Side-chain requirements for a nanobody against a viral glutaredoxin domain-containing protein

The site on this viral glutaredoxin domain-containing protein posed a mixed chemical problem. Hydrophobic side chains lay among charged groups and exposed backbone, so a nanobody had to cover nonpolar surface without leaving polar atoms buried and unpaired. All structures and binding outcomes here were computed, and no binder was made or assayed.

Target sequence: MKKSRFKGNTLIGGKLNNIGVNKDLFLIYGASSCPNCEAVKKLLNSKDMQFVYKSFGQDYELQELTDLGVTSRSIPQVFVMGEGNVLKHIGGLMEVVRFLKDS

Starting nanobody, the first baseline: EVQLVESGGGLVQPGRSLTLSCAASGFTSSIILMGWYRQAPGKQRELVAAIDSGGTAYADSVKGRFTISRDNAKNSIYLQMNSLRPEDTALYYCAAVGSRSIPIYWGQGTQVTVSS

This is the structural model for those sequences.
Amino acid sequence: MKKSRFKGNTLIGGKLNNIGVNKDLFLIYGASSCPNCEAVKKLLNSKDMQFVYKSFGQDYELQELTDLGVTSRSIPQVFVMGEGNVLKHIGGLMEVVRFLKDS
Amino acid sequence: EVQLVESGGGLVQPGRSLTLSCAASGFTSSIILMGWYRQAPGKQRELVAAIDSGGTAYADSVKGRFTISRDNAKNSIYLQMNSLRPEDTALYYCAAVGSRSIPIYWGQGTQVTVSS
């Protein structure tokens, strides 16, 4: 059942939320002309992971990241939607590399 | 209170089409990601399709057959499911994440059954 410590969700006592999710979905906040953003996309593709990519100024403004609690000004900023029924902030390229090694 | 209401499920023959709808209400912040997941009996819930301002993502098993779309004015998403197969039989859930999101919000699900 549980690959995460998902105890804080109060919806229906977590019954539906105790069922795992097959394959993570990544949300990438990036920009044009961003080598690390391209590297994250290549890495996720090499692992057959699905993602949605948002480009600064076209698809989001800084307030969206601030609202999600991001204090860093660096890009990319990557989140994962998977286990735990919460949107989890991973960080940038090196954090994604570590996340995928630990998975 | 946040609500996601799915509709459009049903029993259909293989090769036919269905359109699922999900209407979101009660969010106090903007919705930054919406999607469809499905769960067949005895299996884990899996991504089907997701959409945000930057584009879409699809599970490999549905690419070319399913299309997700969003109507921002109605806070609704749709899933056009073409060329349905028996293995698409599942309970389909709508999911959404708000801009100040910790929880992922889920609907109650709509059943799709593909059988001859």
């Amino acid at each position: 059942m549980k690959k995460s410590r998902f105890k804080g969700n109060t919806l229906i006592g977590g019954k539906l939320n105790n069922i795992g999710v097959n394959k993570d979905l990544f949300l990438i906040y990036g920009a044009s002309s961003c080598p690390n953003c391209e590297a994250v996309k290549k890495l996720l593709n090499s692992k057959d992971m699905q993602f949605v990519y948002k480009s600064f100024g076209q698809d989001y403004e800084l307030q969206e990241l601030t609202d999600l609690g991001v204090t860093s000004r660096s890009i990319p900023q990557v989140f994962v939607m998977g286990e735990g029924n919460v949107l989890k902030h991973i960080g940038g390229l090196m954090e994604v590399v570590r996340f995928l090694k630990d998975s | 209170e946040v609500q996601l209401v799915e509709s459009g499920g049903g029993l259909v023959q293989p090769g036919r089409s269905l359109t699922l709808s999900c209407a979101a209400s009660g969010f106090t912040s903007s919705i930054i990601l919406m999607g469809w997941y499905r769960q067949a009996p005895g299996k884990q819930r899996e991504l089907v399709a997701a959409i945000d301002s930057g584009g879409t993502a699809y599970a490999d098993s549905v690419k070319g057959r399913f299309t997700i779309s969003r109507d921002n004015a109605k806070n609704s998403i749709y899933l056009q499911m073409n060329s349905l197969r028996p293995e698409d039989t599942a309970l389909y859930y709508c999911a959404a994440v708000g801009s100040r999101s910790i929880p992922i919000y889920w609907g109650q699900g709509t059943q799709v059954t593909v059988s001859s």

Numbering ran sequentially along each chain, not by an antibody scheme. Residues belong to the binder unless assigned to the target.

The first design, combining p.Ile32Arg in CDR1 with p.Ser101Val and p.Ile104Val in CDR3, was predicted to be severely damaging. Ile32 had rested against target Glu64 and Leu68, and Ile104 against target Met81, Asn85 and Val86, while Ser101 was peripheral. The variant could not be placed reliably, so the cost of putting a charge at a partly nonpolar contact remained conjecture.

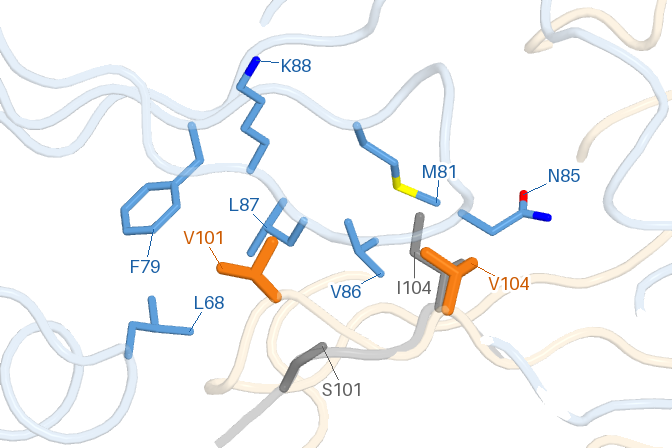
Substitutions p.Ile104Val and p.Ser101Val overlaid on the baseline pose near target Leu68, Met81 and Val86, with old side chains gray, new ones orange and target residues blue. The close-ups each come from a single predicted structure, whose polar contacts are dashed; some don't hold up in repeat predictions, and the text doesn't count them.

In CDR2, p.Asp52Gly with p.Ser53Arg was expected to give a much weaker binder. Asp52 had formed a salt bridge with target Lys54, and Ser53 a hydrogen bond to the backbone of target Asp59. No dependable pose emerged; arginine may have been too large for the serine's place.

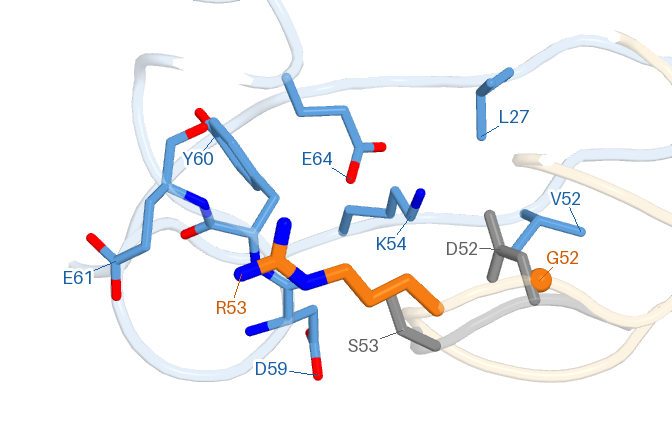
Substitutions p.Ser53Arg and p.Asp52Gly overlaid on the baseline pose near target Lys54 and Asp59.

Pairing p.Ser30Pro in CDR1 with p.Gly55Asn in CDR2 was predicted to boost binding greatly, and this design became the baseline. Where glycine had only grazed target Val52, Asn55 hydrogen-bonded to target Asp59 and the target Tyr53 backbone, although Ser53 lost its own bond. Position 30 made no lasting contact either way, making the new amide the likelier contributor, though proline may have stiffened CDR1.

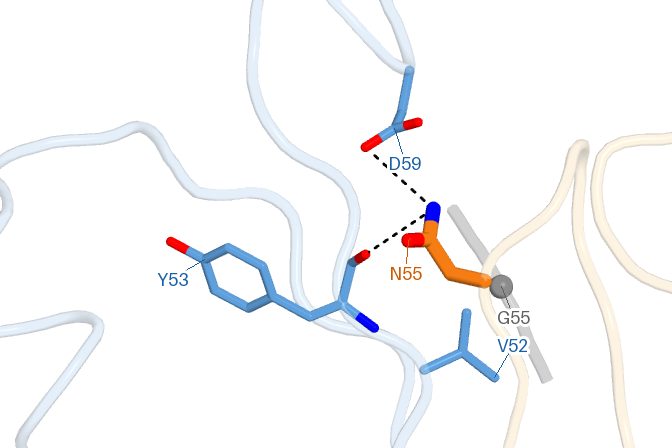
Substitution p.Gly55Asn beside target Val52, Tyr53 and Asp59.

The CDR1 design with p.Ile32Pro and p.Leu33Tyr scored far below this baseline. The Ile32 backbone had hydrogen-bonded to target Lys54, and Leu33 had leaned on target Val52. Loop distortion by proline or crowding by tyrosine was plausible, but the modelled complex was too uncertain to tell.

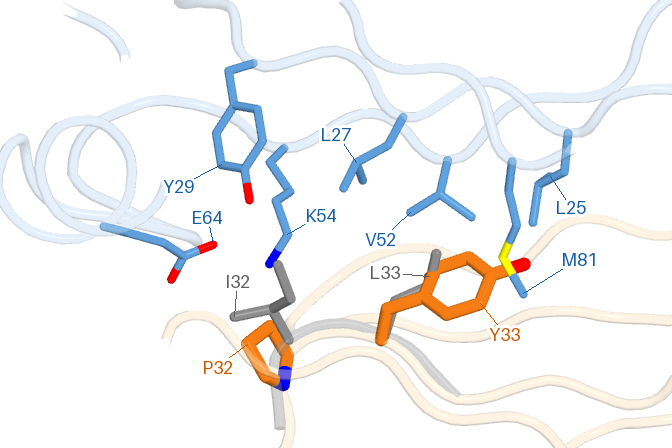
Substitutions p.Leu33Tyr and p.Ile32Pro overlaid on the baseline pose near target Leu25, Val52 and Lys54.

A design carrying p.Ser53Thr, p.Arg100Gln and p.Ile104Leu was predicted to bind more weakly. In CDR3, neutral Gln100 still touched target Asp67 but lacked arginine's salt bridge, and the differently branched Leu104 lost contact with target Val86. Either loss could have mattered, whereas position 53 stayed marginal.

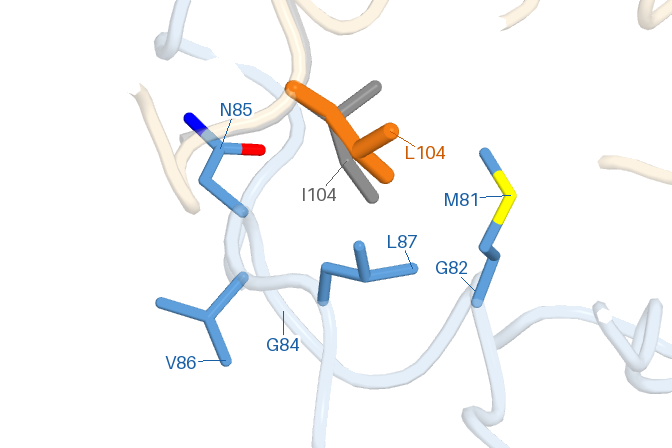
Substitution p.Ile104Leu beside target Met81, Asn85 and Val86.

The CDR3 substitutions p.Ser99Leu and p.Ile102Arg were predicted to be advantageous and entered the baseline. Leu99 settled against target Asp67 and Leu68, which serine had scarcely reached. Arg102 kept the backbone pairing with target Leu87, lay along target Leu68, Phe79 and Leu87, and hydrogen-bonded to both leucines' backbones. Its long stem and polar tip apparently suited this mixed surface. Elsewhere, Ile32 lost its helix contacts and Asp52 its salt bridge.

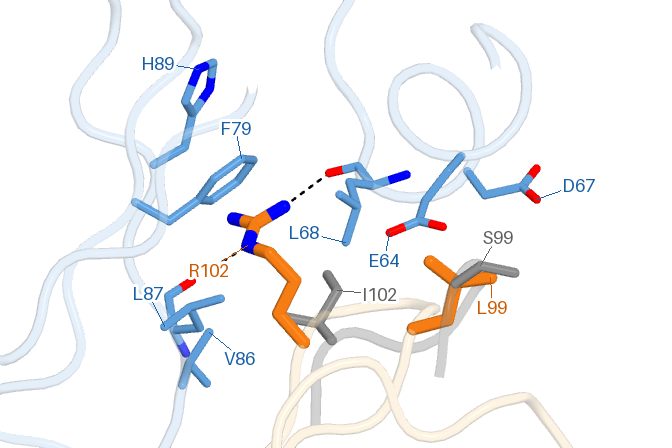
Substitutions p.Ile102Arg and p.Ser99Leu beside target Asp67, Leu68, Phe79 and Leu87.

With p.Asp52Ala, p.Ser101Thr and p.Pro103Asp, the nanobody was predicted to bind more tightly, and all three were carried forward. Ala52 kept contact with target Lys54, Ser53 regained its bond to target Asp59, and Leu33 moved from target Val52 to target Leu25. Positions 101 and 103 remained at the fringe. Removing a carboxylate that no longer formed a salt bridge may have made burial easier, but that change was not isolated.

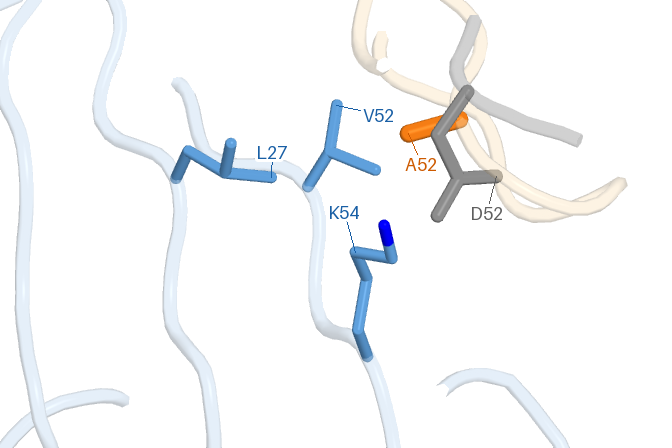
Substitution p.Asp52Ala beside target Leu27, Val52 and Lys54.

The CDR2 pair p.Ala57Tyr and p.Tyr58Leu was predicted to be tolerated without benefit, leaving the baseline unchanged. Tyr57 reached further than alanine and hydrogen-bonded to target Gln50, while Leu58 made no persistent contact. Ala50 lost contact with target Leu25, perhaps offsetting the gain.

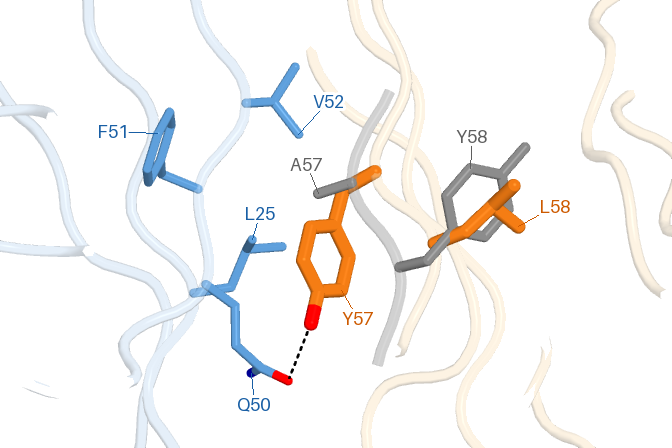
Substitutions p.Ala57Tyr and p.Tyr58Leu beside target Leu25 and Gln50.

Together, p.Leu99Ala, p.Thr101Ser and p.Ile104Val were predicted to diminish binding. The pose shifted, yet Val104 retained isoleucine's contacts and position 101 stayed peripheral. The likeliest cost was that alanine was too short to cover target Asp67 and Leu68.

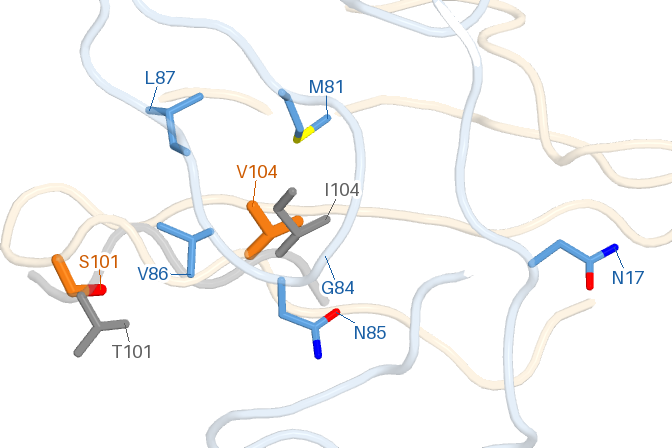
Substitutions p.Ile104Val and p.Thr101Ser with target Met81, Asn85 and Val86.

A much weaker binder was expected from p.Leu33Phe, p.Ala50Gly and p.Ser53Asp. Phe33 added contact with target Met81, but Gly50 in CDR2 gave up target Leu25. Asp53 gained a salt bridge with target Lys54 while approaching the like charge of target Glu64, and Arg102 withdrew from target Phe79. Repulsion and lost packing may have outweighed the additions.

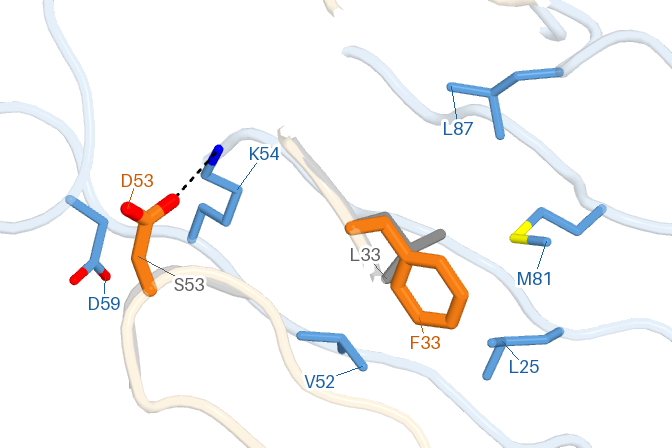
Substitutions p.Leu33Phe and p.Ser53Asp beside target Leu25, Lys54, Asp59 and Met81.

The design with p.Ala52Val, p.Ser53Gly and p.Tyr58Phe scored below the baseline. Valine added contacts with target Leu27 and Val52, but Gly53 lost the bond to target Asp59, and Ala50 parted from target Leu25. Position 58 remained marginal. The extra nonpolar contact apparently did not repay these losses.

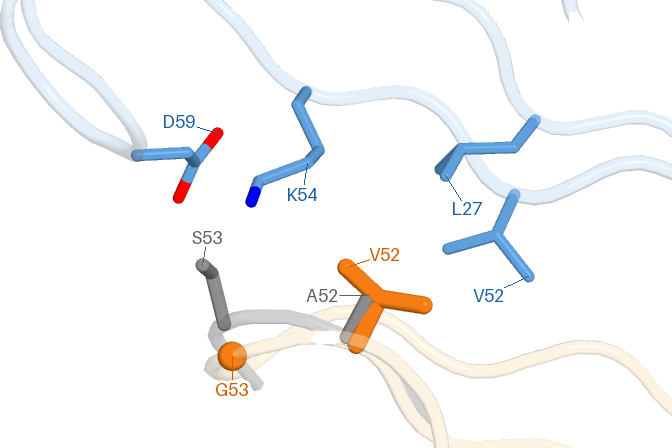
Substitutions p.Ala52Val and p.Ser53Gly beside target Leu27, Val52 and Asp59.

Introducing p.Thr101Arg and p.Arg102Tyr was predicted to diminish binding sharply. Thr101 had only brushed target Val86, whereas Arg102 had both lain against and hydrogen-bonded to target Leu87. No credible pose was obtained, but a rigid ring beside a relocated arginine seemed a poor replacement for that flexible side chain.

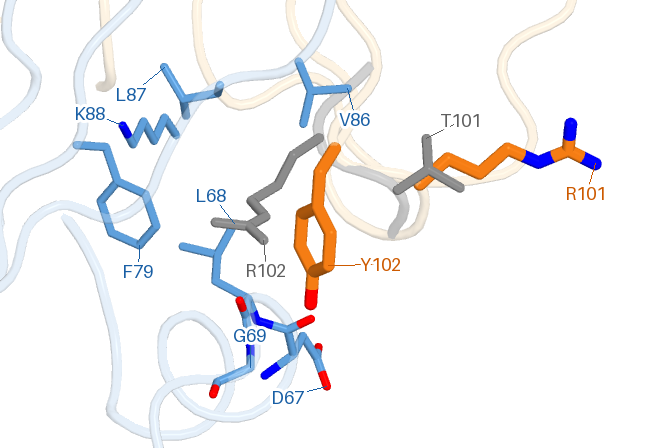
Substitutions p.Arg102Tyr and p.Thr101Arg overlaid on the baseline pose near target Leu68, Phe79 and Leu87.

The combination of p.Ile32Asp and p.Asp103Thr was predicted to be damaging. Asp32 exchanged nonpolar contact with target Leu68 for a salt bridge with target Lys54, but sat near target Glu64, which probably repelled it. The pose shifted and Arg102 lost a hydrogen bond to target Leu87, while position 103 stayed peripheral.

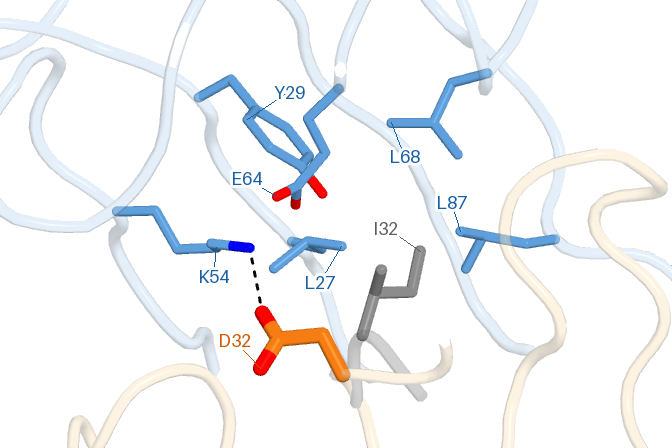
Substitution p.Ile32Asp beside target Lys54, Glu64 and Leu68.

A nanobody bearing p.Ala57Asn, p.Leu99Ser and p.Thr101Ser was expected to be a weaker binder. Asn57 gained hydrogen bonds to target Gln50 and the target Phe51 backbone, and position 101 still made little contact. However, the pose moved and Ser99 hardly reached target Asp67 and Leu68, again suggesting that leucine's bulk mattered.

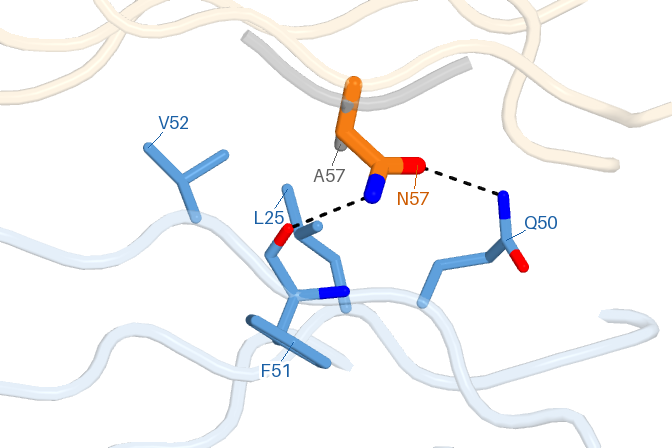
Substitution p.Ala57Asn beside target Gln50 and Phe51.

The design with p.Ala57Thr and p.Asp103Gln scored about level with the baseline and was not adopted. At two previously marginal positions, Thr57 hydrogen-bonded to target Gln50 and Gln103 to the target Asn85 backbone. These bonds may merely have replaced bonds to water.

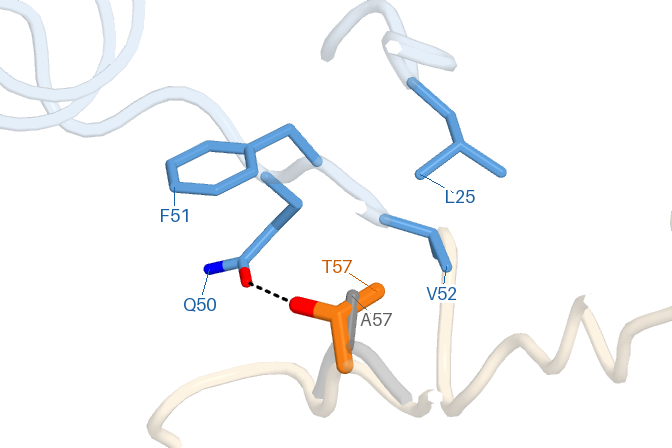
Substitution p.Ala57Thr beside target Gln50, Phe51 and Val52.

With p.Ile32Phe and p.Ser53Arg, the nanobody was predicted to bind far more weakly. Both enlarged residues that had met the target, Ile32 at target Leu68 and Ser53 at target Asp59. Crowding was a reasonable inference, although no trustworthy pose was available to check it.

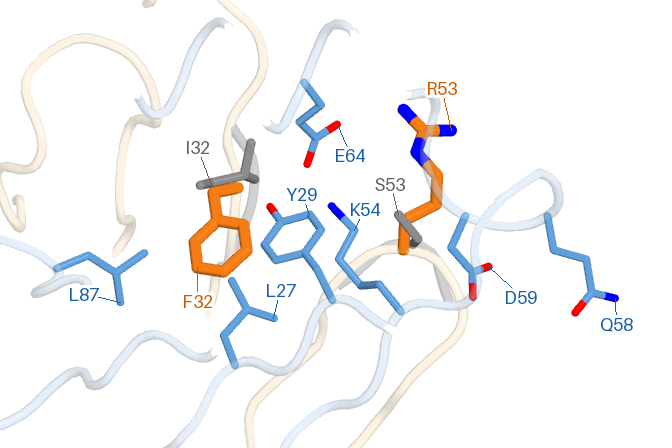
Substitutions p.Ile32Phe and p.Ser53Arg overlaid on the baseline pose near target Lys54, Asp59 and Glu64.

Combining p.Ala52Asp, p.Asn55Thr and p.Leu99Thr was predicted to diminish binding. Asp52 returned without a salt bridge, Thr55 kept the bond to target Tyr53 but lost that to target Asp59, and Thr99 largely released target Asp67 and Leu68. Any of these could have contributed.

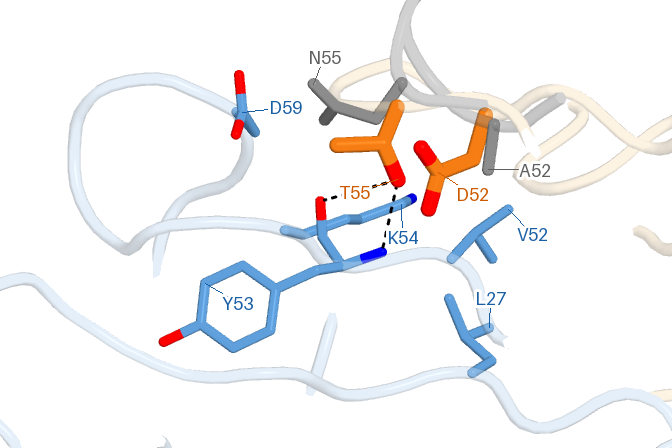
Substitutions p.Asn55Thr and p.Ala52Asp beside target Tyr53, Lys54 and Asp59.

The best design overall carried p.Ser30Pro, p.Asp52Ala, p.Gly55Asn, p.Ser99Leu, p.Ser101Thr, p.Ile102Arg and p.Pro103Asp. It scored far above the start, and its interface was predicted with confidence.

Its sequence: EVQLVESGGGLVQPGRSLTLSCAASGFTSPIILMGWYRQAPGKQRELVAAIASGNTAYADSVKGRFTISRDNAKNSIYLQMNSLRPEDTALYYCAAVGLRTRDIYWGQGTQVTVSS

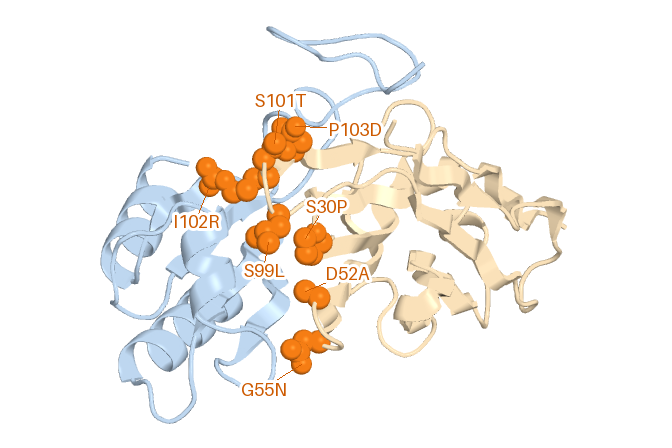
The whole final complex, with the target pale blue, the binder pale orange and side chains differing from the start as orange spheres.

The predictions favored a nonpolar core bordered by hydrogen bonds to the target's backbone. Leu33, Leu47 and Ala50 covered target Leu25, while Tyr37, Ile104 and Trp106 covered target Met81, and the backbones of Arg45, Arg102 and Ile104 paired with target loops. In CDR3, the preference was for leucine's nonpolar bulk at 99 and arginine's reach and hydrogen bonding at 102. In CDR2, it was for small, neutral Ala52, compact, polar Ser53, and an amide at 55 bridging target Tyr53 and Asp59.

Because substitutions always came in groups, these assignments remained inferences. The predictions argued against replacing Ile32, shortening Leu99, or placing aromatics at 33 or 102, arginine at 53, or acids near target Glu64. Additional hydrogen bonds from positions 57 and 103 brought no evident predicted gain.